# Nanobody variants against the probable transcriptional regulator ycf27

The target was the probable transcriptional regulator ycf27 from Cyanobacteriota.

Target sequence: MSKSSFLILIAEDDSRTRQALINSVSAAGYKVIPAVDGQAALERFNAAAGTIDLIILDVLMPRMDGLQVCQIIRETSDVPIIIATVLGSSADRVTGLEMGANDYIVKPFSTKELIARIRSILRRVPSPNASSADRDENEPSSSTCQSPGSQIIKIGQLTIDPVTRKAYRGSHQLRLTEIEFRLIELLANRPGHIFSRGEILQDLWGYDASSAADTKTVDVHISRLRIKLDDHTKDPEFIVTIRGRGYMFLVQK

Starting nanobody, numbered sequentially along the chain: QVQLVESGGGLVQAGGSLRLSCTASGRTSSIVLMAWFRQAPGKERDRVSAIYALSGYTWYHDSVKGRFTISRDNAKNTVYLQMNSLKPEDTAVYYCAALLRTAGGYYRRDYYWGQGTQVTVSS

All structures and binding effects described here were computed, and none has been tested by experiment.

## L54K and Y106G

The first variant combined L54K in CDR2 with Y106G in CDR3. The binder's L54 had rested against target E75 and hydrogen-bonded to it through the backbone, while Y106 had lain against target T76 and D78.

The pair was predicted to bind better and became the running best. The pose shifted: K54 kept the leucine's contacts, G106 only grazed D78, and the binder's Y107 settled against D78. Lysine may suit the acidic surroundings of E75, although no salt bridge appeared, and glycine may have let CDR3 rearrange. Neither mutation was tested alone, so neither could be given the credit.

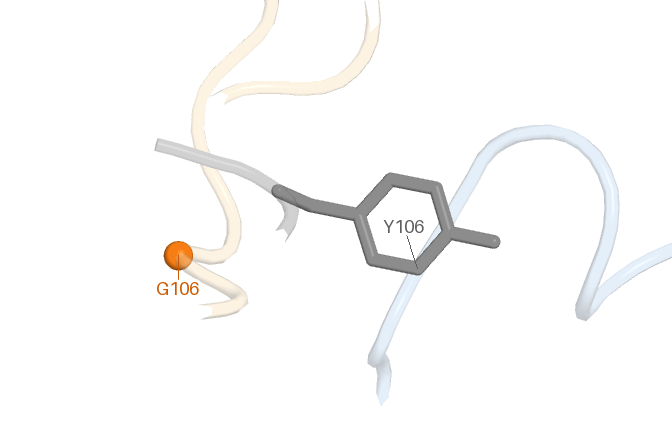
Y106G, with the old binder overlaid on the new pose and no target residue near enough to draw; close-ups show old side chains in gray, new ones in orange and target residues in blue. These views use one predicted model apiece and draw its polar contacts as dashes; the description keeps to bonds found in a majority of the models.

## Y107P

Next, Y107P replaced the CDR3 tyrosine that now lay against D78, in a loop of the target.

Predicted affinity was higher, and the mutation was carried forward. P107 made only glancing contact with target D78 and R175, so new packing did not explain the gain. Proline restricts the backbone and may have favored a suitable shape for CDR3.

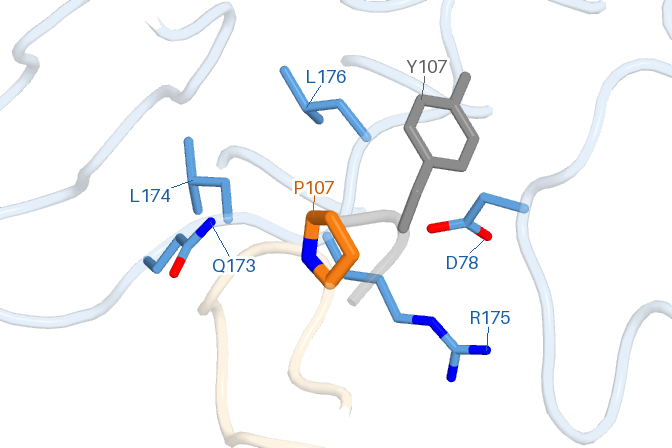
Y107P near target D78, Q173, L174, R175 and L176, with the old binder overlaid on the new pose.

## L33Q and P107Y

This variant introduced L33Q in CDR1 and restored the CDR3 tyrosine with P107Y. The binder's L33 had sat against target T76, and P107 had brushed D78 and R175.

Predicted binding was essentially unchanged, and the running best stood. Q33 had little contact with T76, which instead met the binder's Y107 and L99. The binder's R109 also came near target R175, bringing like charges together. Gains and losses may have cancelled, but their separate sizes were unknown.

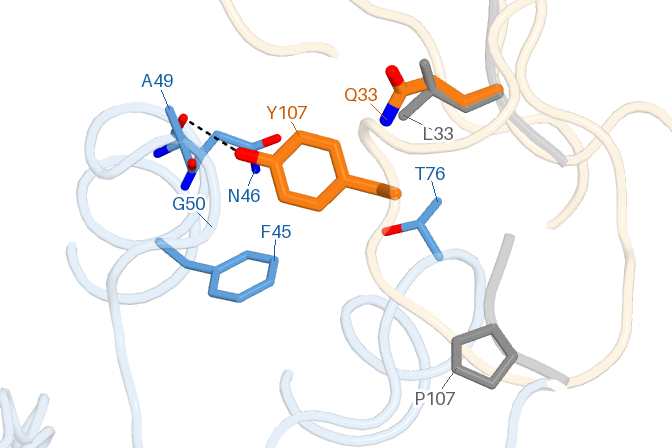
L33Q and P107Y, with target F45, N46, A49, G50 and T76 drawn and the old binder overlaid on the new pose.

## Y52I

Y52I changed a CDR2 tyrosine that hydrogen-bonded to target N46 and nestled among the helical residues N46, I72, E75 and T76.

The calculation strongly disfavored the variant, and it was set aside. No reliable binding pose emerged. Isoleucine is hydrophobic, but it has neither the reach of the flat ring nor its hydroxyl, and probably could not span the same patch.

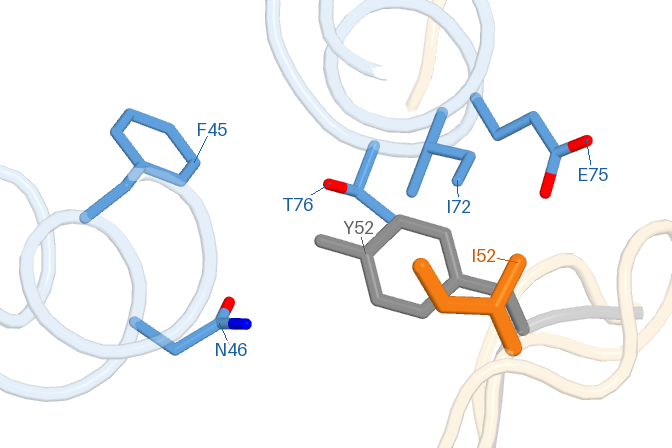
Y52I among target F45, N46, I72, E75 and T76.

## L33E

L33E placed an acidic side chain in CDR1, where the leucine had leaned on target T76.

The result was a predicted gain, and this variant became the running best. E33 scarcely reached T76, and the binder's Y52 lost its packing against target N46, so the contacts did not account for the improvement. The leucine's hydrophobic contact was evidently dispensable, while any benefit from the negative charge remained conjecture.

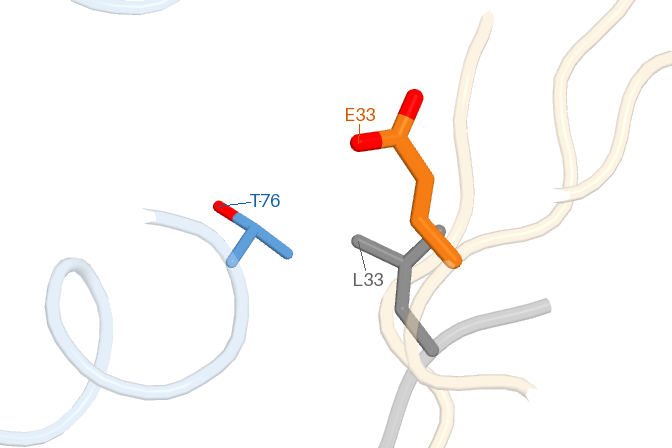
L33E beside target T76.

## G104N

G104N added a small amide to CDR3, at a glycine that had only skimmed target R175.

The calculation showed no clear preference, and the glycine was retained. N104 lay against target K228, away from the main helical site. A contact in this peripheral region apparently added little.

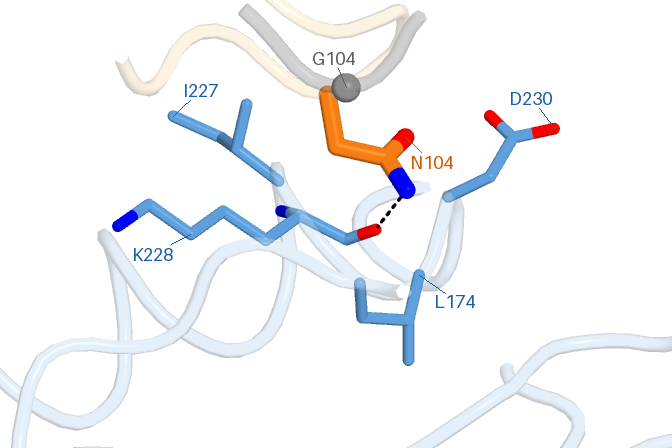
G104N near target L174, I227, K228 and D230, with the old binder overlaid on the new pose.

## S55T

S55T added a methyl group to a CDR2 serine whose backbone and side chain both hydrogen-bonded to target E75.

This small change was predicted to diminish binding sharply and was not kept. T55 preserved the hydrogen bonds and added packing against E75, but the pose shifted. The binder's A53 gained a backbone hydrogen bond to E75, and its R101 and A103 met target R175 and Q173, respectively. Meanwhile P107 lost the contacts with target T76 and S77 that it had in the running best. The branched side chain may have been unable to fit beside E75 without displacing the binder.

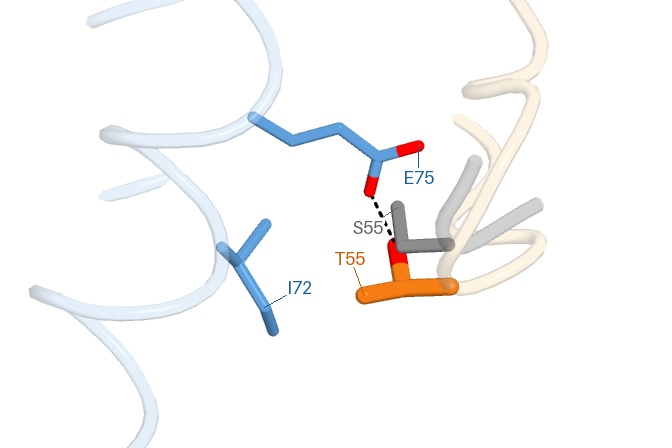
S55T beside target I72 and E75.

## G104Q

G104Q put a longer amide at the CDR3 glycine that lightly touched target R175.

Predicted affinity stayed about level, leaving the running best in place. Q104 rested on target L174. Asparagine and glutamine had thus found different partners to similarly little effect, suggesting a tolerant position.

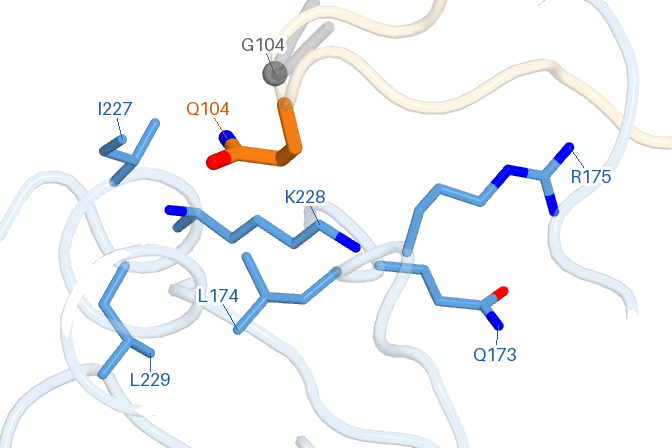
G104Q near target Q173, L174, R175, I227, K228 and L229, with the old binder overlaid on the new pose.

## W59S

W59S replaced a large CDR2 aromatic residue with a small polar one. In the running best, the tryptophan covered target E43, N46 and A47 and hydrogen-bonded to the backbone of E43.

A large predicted loss followed, and the tryptophan stayed. S59 touched only N46, and the binder's P107 lost contact with target S77. Serine probably left uncovered much of the helix surface to which the indole had offered both a broad face and a hydrogen-bond donor.

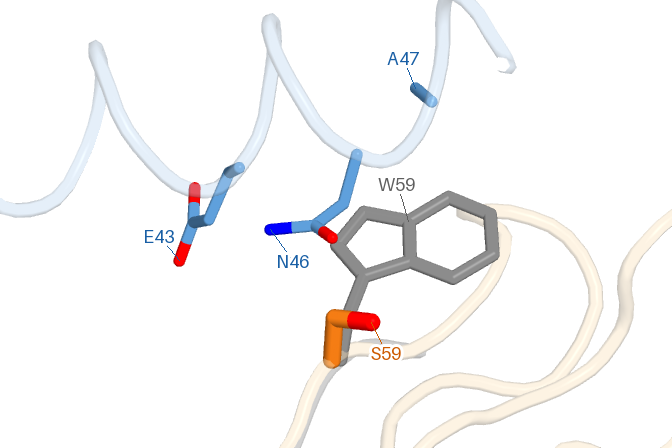
W59S opposite target E43, N46 and A47.

## Y57W and W59F

Y57W enlarged one CDR2 ring while W59F shrank another. The binder's Y57 had lain on target L42 and I72, and W59 had spanned E43, N46 and A47, with its hydrogen bond to the E43 backbone.

The variant was predicted to bind worse and was dropped. W57 kept the tyrosine's partners, reached E43 and N46, and hydrogen-bonded to target Q39. F59 still met N46 and A47 but lost E43, having no side-chain donor. The pose shifted, and the binder's P107 left target T76 and S77. Either the added bulk at 57 or the missing indole at 59 could have been responsible.

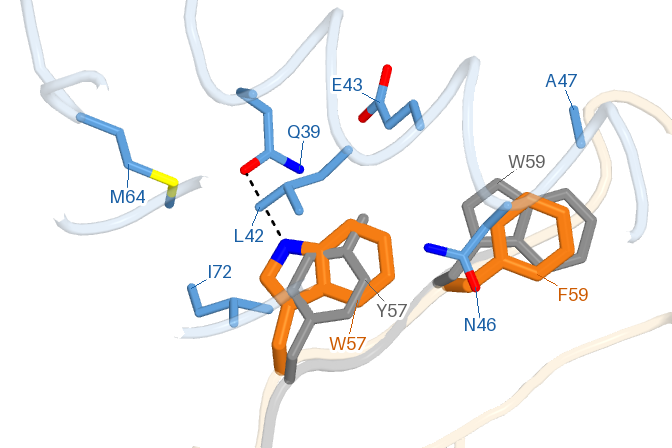
Y57W and W59F with target Q39, L42, E43, N46, A47, M64 and I72.

## Y52F

Y52F removed only the hydroxyl from the CDR2 tyrosine. In the running best, this residue hydrogen-bonded to target N46 and T76 and lay against I72, E75 and T76.

Predicted affinity was lower, so the tyrosine was kept. F52 preserved the packing but lost the hydrogen bonds, and the binder's P107 slipped off target S77. The decline was milder than with isoleucine, suggesting that the ring and the hydroxyl each contributed.

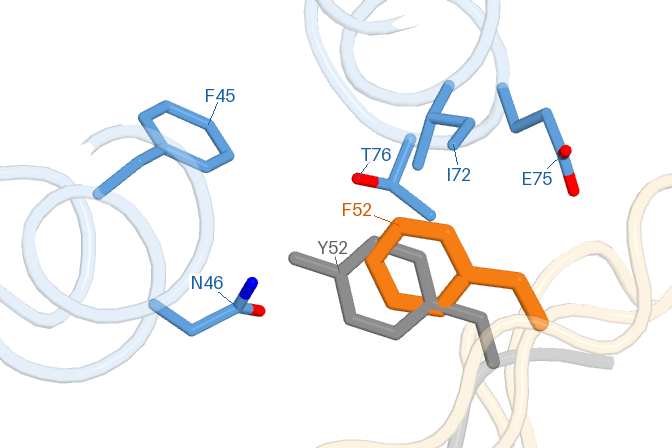
Y52F among target F45, N46, I72, E75 and T76.

## T102A

T102A trimmed a CDR3 threonine that had no persistent contact with the target.

The mutation was neutral in the calculation and was not adopted. A102 just brushed target R175. The threonine apparently had little interaction to lose, and alanine supplied little in return.

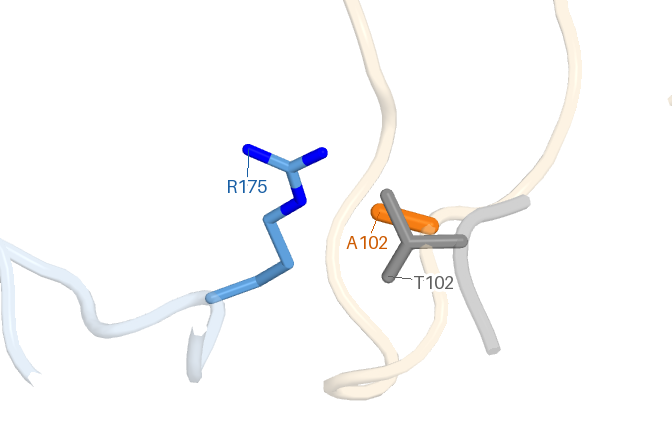
T102A near target R175, with the old binder overlaid on the new pose.

## Y57R

Y57R introduced a positive charge in CDR2, where the tyrosine ring had covered target L42 and I72.

The variant was predicted to bind far worse and was discarded. Modeling gave no dependable placement for the binder. Although the acidic E43 lay nearby on the target, the tyrosine's direct partners were hydrophobic, and a flexible, charged arginine was probably a poor cover for them.

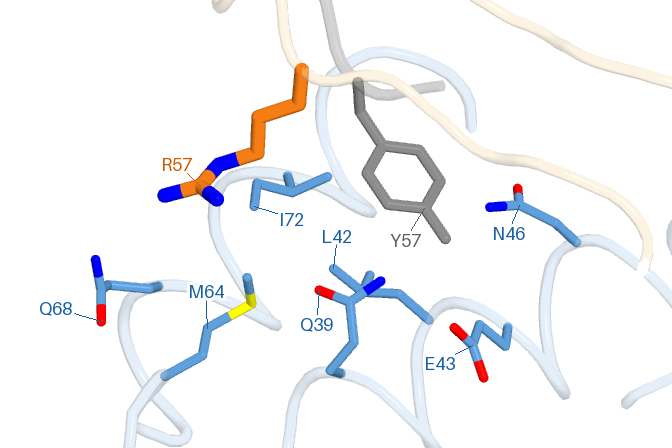
Y57R with target Q39, L42, E43, N46, M64, Q68 and I72.

## G106H

G106H returned a ring to CDR3 position 106, where the glycine made only faint contact with target R175.

Predicted binding hardly moved, and the running best was retained. H106 lay against target D78 and hydrogen-bonded to it. An exposed hydrogen bond competes with water, which may explain the lack of benefit. The result also indicated that this position did not strictly need glycine.

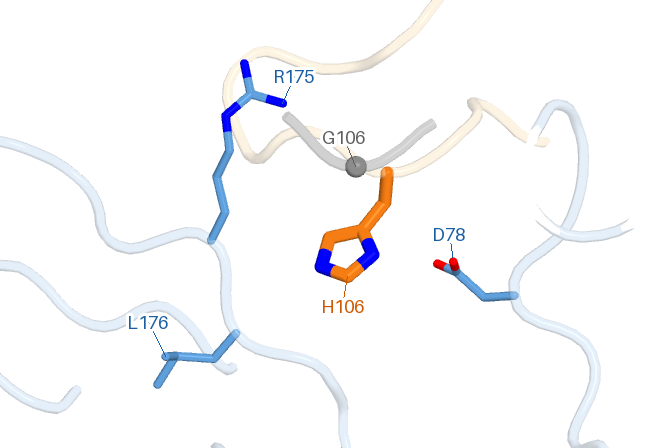
G106H near target D78, R175 and L176.

## Y52S

Y52S kept a hydroxyl but removed the ring of the CDR2 tyrosine, which hydrogen-bonded to target N46 and T76 and fitted against I72, E75 and T76.

Predicted affinity fell steeply, and the variant was rejected. S52 hydrogen-bonded to E75 instead, the ring's packing disappeared, and the binder's K54 lost its backbone hydrogen bond to E75. Together with the isoleucine and phenylalanine variants, this suggested that the site needed the ring both to cover the surface and to hold the hydroxyl within reach of N46 and T76.

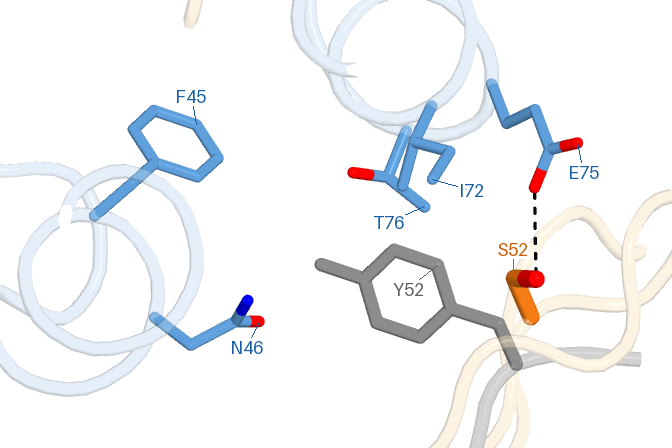
Y52S among target F45, N46, I72, E75 and T76.

## The final design

The best design overall carried L33E, L54K, Y106G and Y107P. It was predicted to bind far better than the starting nanobody, and its interface was modeled with confidence.

Final sequence: QVQLVESGGGLVQAGGSLRLSCTASGRTSSIVEMAWFRQAPGKERDRVSAIYAKSGYTWYHDSVKGRFTISRDNAKNTVYLQMNSLKPEDTAVYYCAALLRTAGGGPRRDYYWGQGTQVTVSS

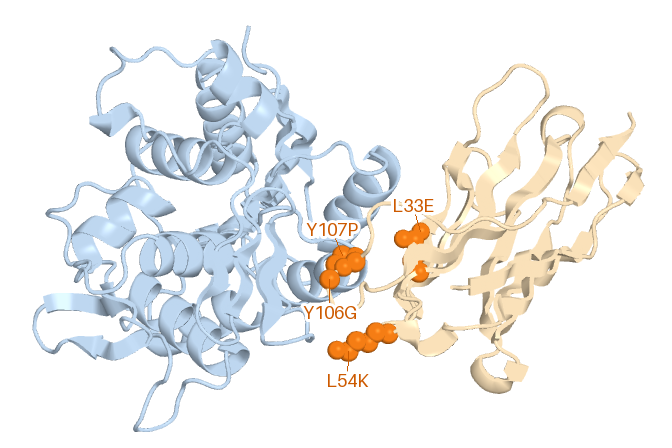
The final complex, with the target in pale blue, the binder in pale orange and side chains that differ from the start as orange spheres.

## What the predictions favor against this target

The predictions favored a binder whose CDR2 covered the target's helical surface around L42, E43, N46, A47, I72, E75 and T76. Binder position 52 called for tyrosine, with both ring and hydroxyl, and position 55 for a small, unbranched serine bonded to E75. Tyrosine at 57 suited the hydrophobic L42 and I72, while tryptophan at 59 supplied breadth and a hydrogen bond to the E43 backbone.

Around this core, the binder's framework R47 hydrogen-bonded to target N46, and its K65 formed a salt bridge with E43. Binder V32 and L99 lay against T76. None of these was varied, so their importance was untested. The calculation preferred glutamate to leucine at binder position 33 and proline to tyrosine at 107, where the final design met target T76 and S77. Lysine at 54 and glycine at 106 were favored as a pair.

The changes to avoid, by these predictions, were stripping the ring or hydroxyl from 52, branching at 55, arginine at 57, a small residue at 59, and the combination of W57 with F59. Added CDR3 contacts from positions 102, 104 and 106 brought no clear predicted gain, and mattered less than preserving the fit of CDR2 against the helices.